Minibinder substitutions against a Chitinophagaceae 3-hydroxyacyl-ACP dehydratase

The chemical problem at this site is to cover greasy side chains while also satisfying the polar groups among them. On the 3-hydroxyacyl-ACP dehydratase from Chitinophagaceae, an enzyme of fatty acid synthesis, valines, leucines and phenylalanines lie beside charged residues and backbone groups available for hydrogen bonding. All structures and binding outcomes here are computed predictions, and none comes from an assay.

The target sequence is: MLLQNNFFAIQATHTEAQRIVASCTIDPEHAIFEGHFPKQPVVPGVCMVQMIKEILEQGIGKKLFLRAASQLKFLQLLVPQKGAIITADLSWKTDDENRYILTASLLYEEKAVMKMNAHFTEM

The starting binder, 68 residues long, is: DEDDEDEEEKVKKAIKEFFFPGVKPSKAQIKKVLKYLREEKEEPVNVLVSNYKLSKKEVVKELEKLLQ

Predicted complex (target, then binder):
């Protein structure tokens, strides 16, 4: 996986049939944060989307392809601290023919920092 | 009325949120995002199209202007 065990790490998961809640950490010293002033690492939206994809892939056990996103909202800047927990809450439905319709949020310090709807297909 | 200012503001919002939140990007950072988009990274482009209603070309053009 592109970001997992490099940029972010999954520390714990709670899994139901069509839901996963993952507790994650993000490396605030990762190279992706170079140039953030003044060493305040702010997670780009593209990285949050990729994190959600990788968590979903692990939860489903399949490689996925992101076809579309909608209602993407960045409610607060995500500024990770070493060891701090970011919670990803993913719920999905399967439609026929390998489509996954996802509703996702990221929470930090009990506040939503990001929300998204997306659909994926199996690769 | 879809004038140049409205479209430019839409592109700038997407670039800020998606690639460079909370930072004024350096030229090196802009070049990395340009490389990323040019290497046929379809999924970020799908988000730009579906969520932000922007083409890859529009975003690349704005990023190139920031390098000038």
């Amino acid at each position: 996986m592109l970001l997992q065990n490099n940029f972010f790490a999954i520390q714990a998961t709670h899994t139901e049939a069509q839901r996963i809640v993952a507790s994650c950490t993000i490396d605030p010293e990762h190279a992706i944060f170079e140039g953030h002033f003044p060493k305040q690492p702010v997670v780009p939206g593209v990285c949050m989307v990729q994190m959600i994809k990788e968590i979903l892939e692990q939860g489903i056990g399949k490689k996925l392809f992101l076809r579309a996103a909608s209602q993407l909202k960045f409610l607060q800047l995500l500024v990770p601290q070493k060891g701090a927990i970011i919670t990803a809450d993913l719920s999905w439905k399967t439609d026929d023919e390998n489509r996954y319709i996802l509703t996702a949020s990221l929470l930090y310090e009990e506040k939503a920092v990001m929300k998204m709807n997306a659909h994926f297909t199996e690769m | 009325d879809e004038d140049d200012e409205d479209e430019e503001e839409k592109v700038k919002k997407a670039i800020k949120e998606f690639f460079f939140p909370g930072v004024k990007p350096s030229k090196a950072q802009i070049k990395k995002v340009l490389k990323y988009l040019r290497e046929e990274k379809e999924e970020p482009v799908n988000v730009l199209v579906s969520n932000y209603k922007l083409s890859k070309k529009e975003v690349v053009k704005e990023l190139e202007k920031l390098l000038q």

In the starting model, Phe18 and Phe19 of the binder's first helix sit at the target's Gly45 and Val46. The binder's third helix runs along the target's strand from Phe65 to Ala69 and reaches the loop beyond. Each mutant is made from, and compared with, the best design so far, called the template. Substituted residues always belong to the binder.

The first mutant changes glutamate 39 to proline, and predicted binding is greatly diminished. Glu39 lies in the loop between the second and third helices with no lasting target contact, yet the mutant cannot be placed on the target reliably. No lost contact explains this, though proline's restricted backbone may alter the loop.

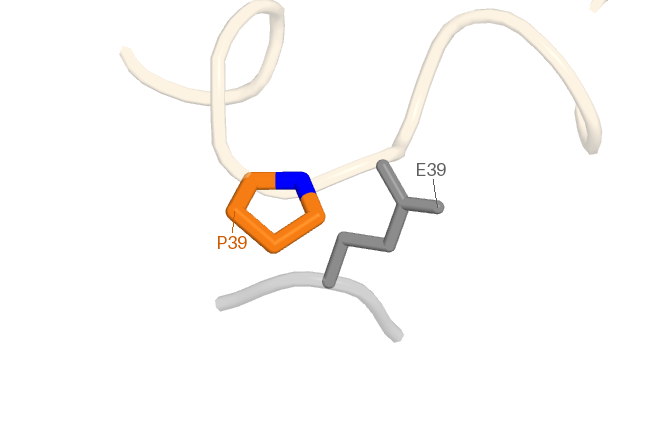
Glutamate 39 to proline, with no target residue near enough to draw; close-ups show the old side chain in gray, the new one in orange and target residues in blue. Dashes in these pictures mark polar contacts in a single prediction; the text counts only contacts that most of the models share.

After valine 23 to leucine together with glutamate 43 to glutamine, predicted binding deteriorates sharply. Val23, in the loop after the first helix, rests against the target's His36. Glu43, in the third helix, forms a salt bridge with the target's Lys53, lies against Phe65 and Leu66, and hydrogen bonds to the Leu66 backbone. The mutant has no trustworthy bound arrangement. Losing the charge is a plausible cause, but the substitutions cannot be separated here.

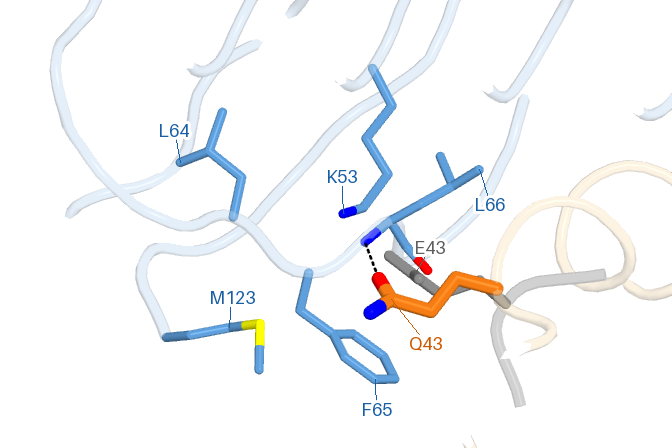
Glutamate 43 to glutamine, with the target's Lys53, Leu64, Phe65 and Leu66.

Changing tyrosine 36 to alanine along with glutamate 43 to glutamine lowers predicted affinity a great deal. Tyr36, in the second helix, covers the target's Val46, whereas alanine makes no lasting contact. Gln43 keeps the Phe65 contact and the bond to the Leu66 backbone, but loses Lys53. Further along the helix, Asn51 loses its backbone bond to the target's Ala69. New contacts from Phe18 to the target's Val49 and Phe74 evidently do not compensate, and either substitution could be responsible.

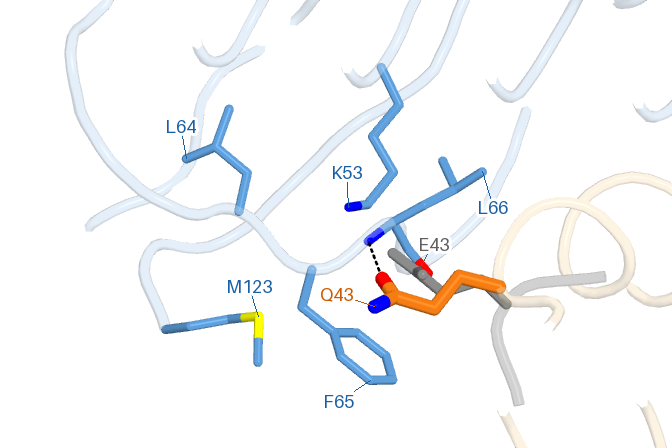
Glutamate 43 to glutamine, shown beside the target's Lys53, Phe65 and Leu66.

With valine 47 to leucine, modelled binding is severely diminished. Val47 faces the target's Leu66 and Ala69 from the third helix, and with leucine no dependable complex emerges. Both side chains are hydrophobic, so shape is the likely issue: the longer leucine may hold the helix away from the strand.

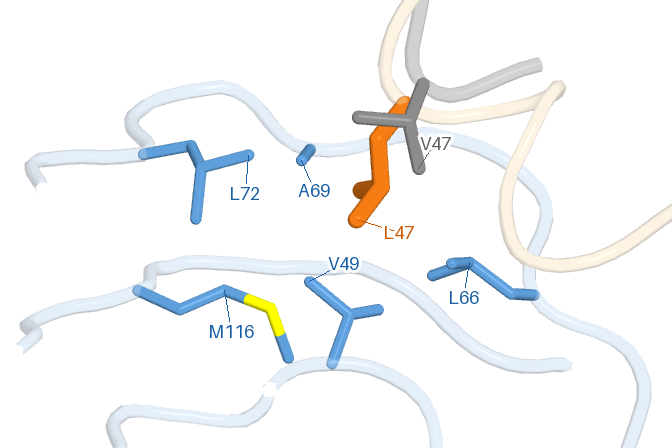
Valine 47 to leucine, with the target's Val49, Leu66, Ala69 and Leu72.

After valine 23 to threonine and asparagine 51 to serine, predicted binding remains comparable. Thr23 gives up the target's His36 and only grazes Pro38. Asn51, in the third helix, hydrogen bonds to the backbone of the target's Ala69, Gln71 and Leu72. The shorter serine loses the Gln71 and Leu72 bonds but still bonds to Ala69 and touches Leu72, which may be enough. The template is unchanged.

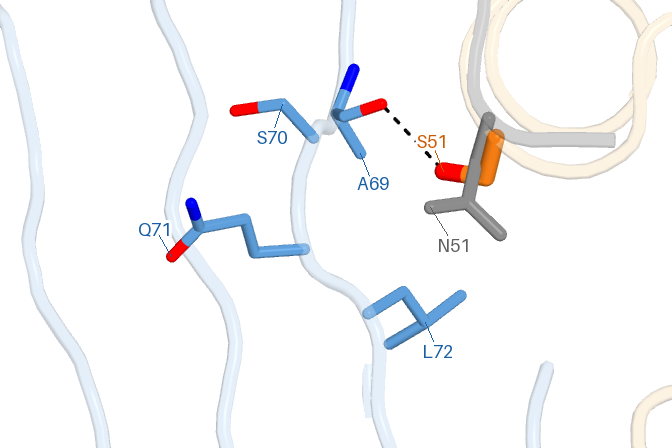
Asparagine 51 to serine, with the target's Ala69, Ser70, Gln71 and Leu72.

Changing valine 11 to alanine leaves predicted affinity about the same. Neither residue at this first-helix position holds a contact with the target, so the smaller side chain removes nothing from the interface. The substitution is not kept.

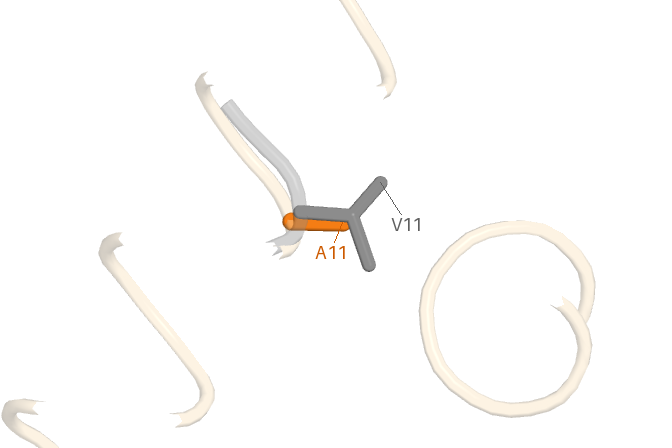
Valine 11 to alanine, with no target residue close enough to show.

With phenylalanine 19 to leucine, computed binding is much diminished. Phe19 lies against the target's Val46, while leucine loses that contact and merely brushes Pro44. Hydrophobic character alone seems insufficient here, and the reach and broad face of the ring probably matter.

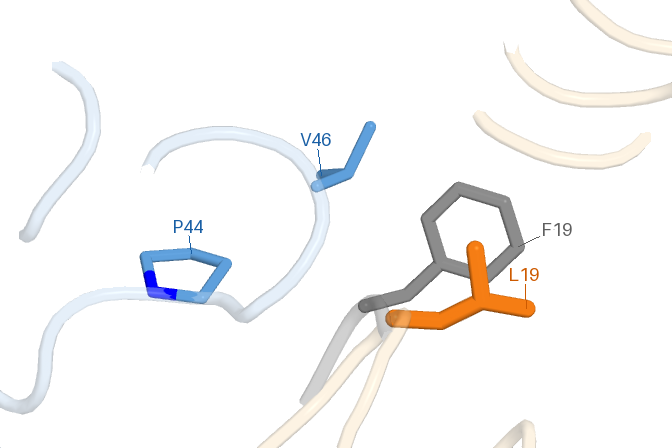
Phenylalanine 19 to leucine, with the target's Pro44 and Val46.

After valine 23 to leucine combined with glutamate 39 to proline, predicted binding improves. The binder shifts on the target, and Leu23 trades His36 for a hydrophobic cluster of Phe37, Val42 and Leu77. The binder's Phe18 gains the target's Val49, Leu72 and Phe74, although it loses a backbone bond to Gly45. Glu17 loosens from the target's Phe74, Pro21 leaves Val42, and Pro39 shows no lasting contact in this model.

Better burial of Leu23 and Phe18 is a reasonable explanation, but neither substitution can take the credit alone. Each appears earlier in a much poorer mutant, which shows how far an effect can depend on the rest of the sequence. This double mutant becomes the template.

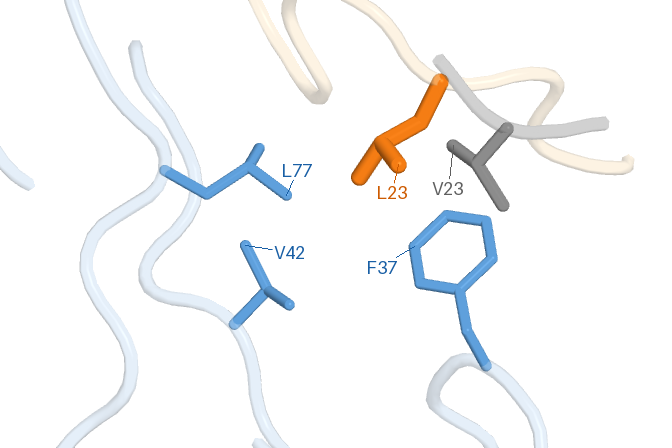
Valine 23 to leucine, with the old binder laid onto the new pose and the target's Phe37, Val42 and Leu77.

Changing phenylalanine 18 to arginine lowers predicted affinity drastically. In the template, Phe18 sits among the target's Gly45, Val46, Val49, Leu72 and Phe74, and its backbone bonds to that of Val46. The arginine mutant finds no reliable placement. A charged group in these nonpolar surroundings would probably lose its water without gaining a partner.

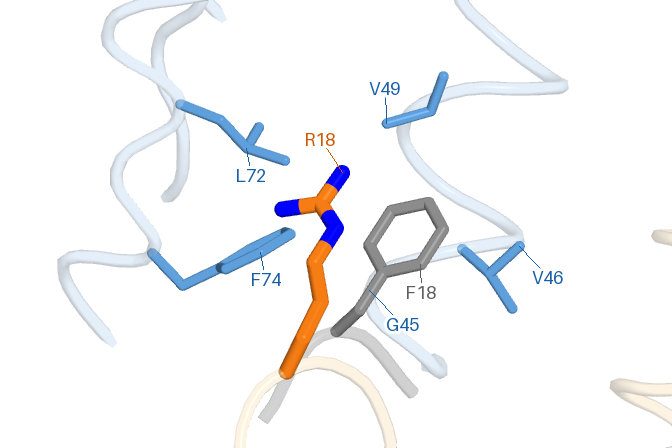
Phenylalanine 18 to arginine, laid onto the earlier design's pose, with the target's Gly45, Val46, Val49, Leu72 and Phe74.

With tyrosine 36 to alanine and glutamate 43 to glutamine, now on the shifted template, predicted binding is greatly diminished. Tyr36 here lies against the target's Leu3, His30 and Ile32 and hydrogen bonds to Asn6 and His30, while Glu43 still pairs with Lys53. Without that ring and that charge, the binder's position becomes uncertain. The pair is costly in both poses, but the share of each substitution is unknown.

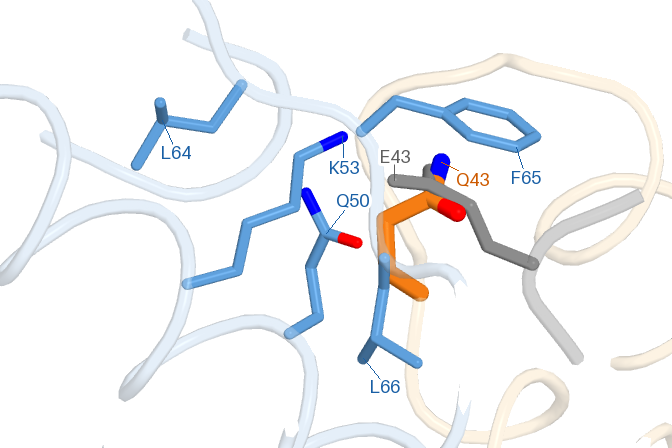
Glutamate 43 to glutamine, laid onto the earlier design's pose, with the target's Gln50, Lys53, Phe65 and Leu66.

After proline 44 to isoleucine, predicted binding improves. Pro44, in the third helix, has no lasting target contact, whereas isoleucine reaches the target's Val46. The binder's Pro21 also comes against the target's Gly45. The branched side chain probably helps bury Val46, already flanked by the binder's Phe18 and Phe19. This mutant becomes the template.

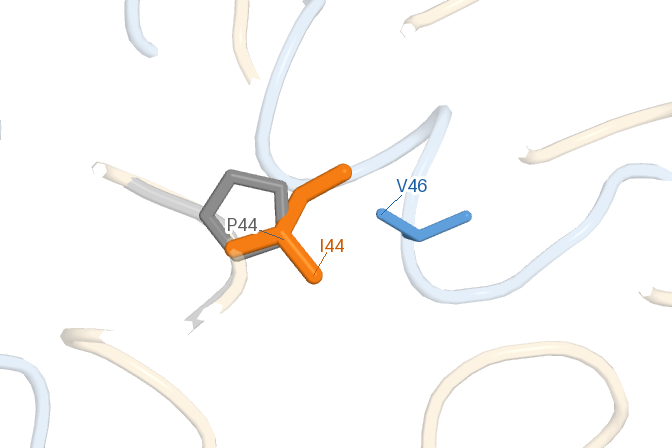
Proline 44 to isoleucine, with the target's Val46.

Changing glutamate 40 to tyrosine along with serine 50 to tryptophan keeps predicted affinity roughly unchanged. In the loop, Tyr40 retains the target's Leu2 and Gln50 but loses Glu40's salt bridge to Lys53. In the third helix, Trp50 still touches the target's Ala68 but lacks Ser50's bond to the Ala69 backbone. The binder's Leu37 also leaves the target's Leu3. The larger rings may offset these losses, but they find no new partners and are not kept.

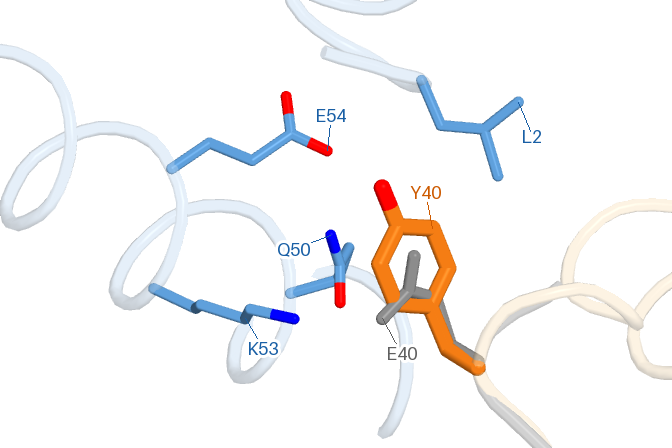
Glutamate 40 to tyrosine, with the target's Leu2, Gln50, Lys53 and Glu54.

With glutamate 17 to isoleucine, modelled binding is preserved. Both side chains only skim the target's Phe74 from the first helix, and the binder's Pro21 loses Gly45. Isoleucine apparently buries too little to matter, and the template stays.

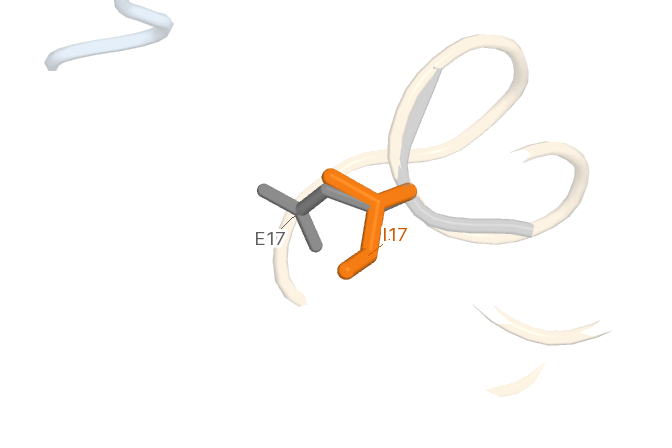
Glutamate 17 to isoleucine, with no target residue near enough to draw.

After glutamate 17 to tyrosine, predicted binding remains comparable. The ring makes fuller contact with the target's Phe74, while Pro21 again loses Gly45. With acidic, aliphatic and aromatic residues all faring alike, position 17 appears peripheral. Glutamate is retained.

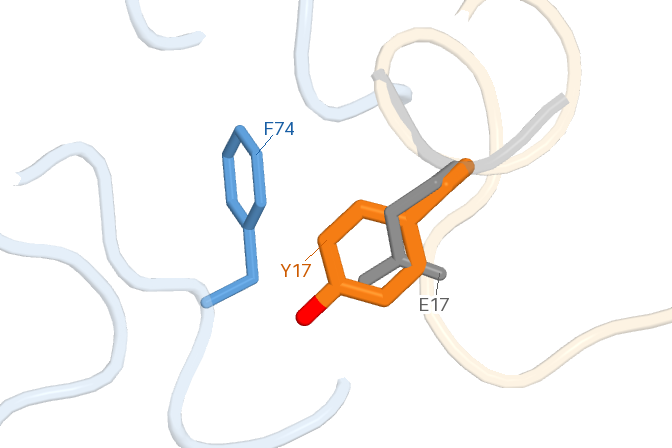
Glutamate 17 to tyrosine, with the target's Phe74.

Changing proline 25 to alanine and proline 39 to glutamate leaves predicted affinity about level. Ala25 loses a faint loop contact with the target's Phe37. Pro39 by now rests on the target's Leu2, which glutamate only grazes, though the binder's Leu37 picks it up. The binder's Gln29 loses its bond to the target's Gly35 backbone, and Pro21 leaves Gly45. The result suggests that Pro39 is not essential in this background, but the template keeps both prolines.

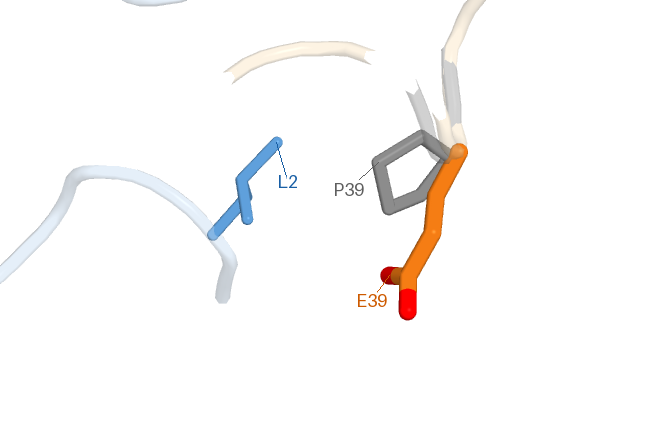
Proline 39 to glutamate, with the target's Leu2.

With glutamine 29 to threonine, computed binding is preserved. Both residues hydrogen bond from the second helix to the target's Gly35 backbone, and threonine touches His36 instead of Phe37. The binder's Lys32 slips off the target's Ile32, and Pro21 off Gly45. Either polar side chain seems to suit this loop, and glutamine stays.

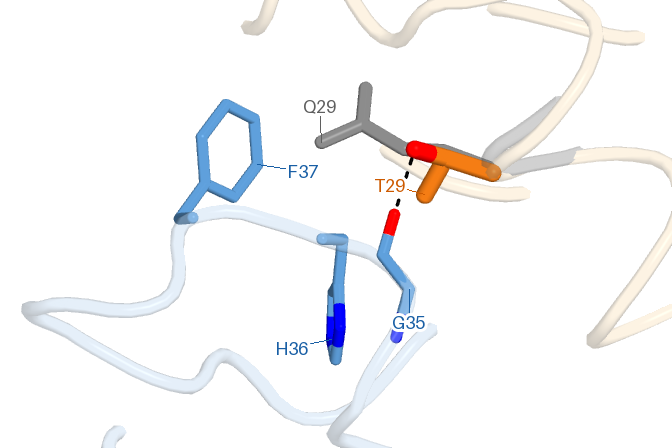
Glutamine 29 to threonine, with the target's Gly35, His36 and Phe37.

After glutamate 43 to tryptophan together with asparagine 51 to isoleucine, predicted binding remains comparable. Trp43 gives up the salt bridge, the Phe65 contact and the Leu66 backbone bond. It spreads instead over the target's Val46, Val49, Gln50, Lys53 and Leu66, and hydrogen bonds to Gln50. Ile51 lies along the target's Ala69 to Leu72 without asparagine's hydrogen bonds. Added burial may repay the lost polar contacts, so a charge at position 43 is not indispensable in this combination. Neither substitution is carried forward.

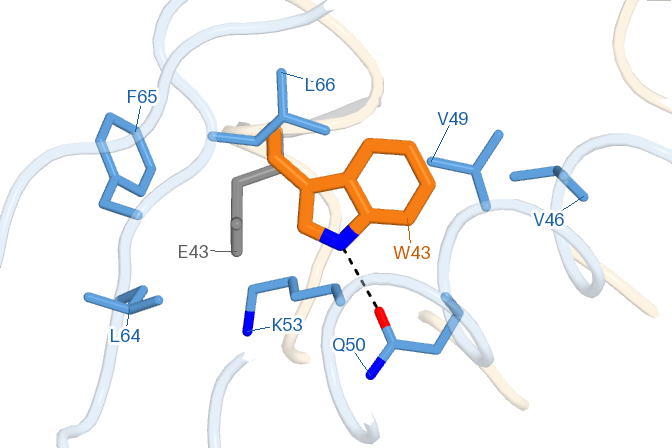
Glutamate 43 to tryptophan, with the target's Val46, Val49, Gln50, Lys53 and Leu66.

The best design overall carries valine 23 to leucine, glutamate 39 to proline and proline 44 to isoleucine. It is predicted to bind far better than the starting binder, and its interface is modelled with confidence.

Its sequence is: DEDDEDEEEKVKKAIKEFFFPGLKPSKAQIKKVLKYLRPEKEEIVNVLVSNYKLSKKEVVKELEKLLQ

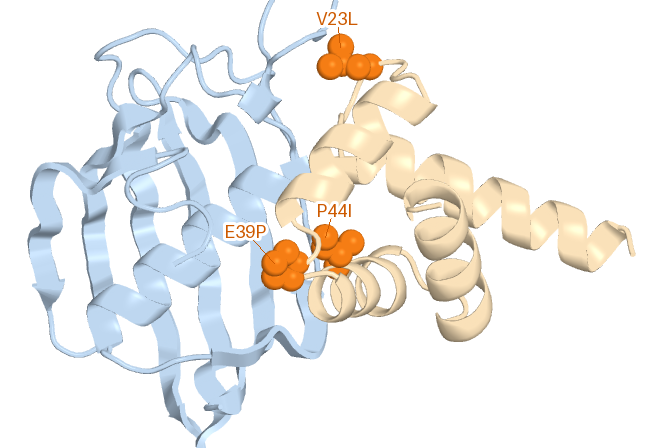
The whole final complex, with the target in pale blue, the binder in pale orange and side chains that differ from the start as orange spheres.

For this target, the predictions favor a hydrophobic center around its Val46. That means phenylalanine at binder positions 18 and 19, isoleucine at 44, and leucine at 23 to reach the target's Phe37, Val42 and Leu77. Along the target's strand they favor a compact valine at 47. Glutamate at 43 pairs with Lys53, although tryptophan does about as well when accompanied by Ile51. The binder's Asn46, Ser50 and Asn51 bond to the target's backbone, but the latter two can be replaced in the combinations tried, and positions 11, 17, 29 and 40 also look tolerant.

The predictions argue against arginine at 18 and, as tested in the starting pose, leucine at 19 or 47 and proline at 39 on its own. They also disfavor every mutant containing Gln43, including those that strip the ring from Tyr36, though neither of those changes is tested alone.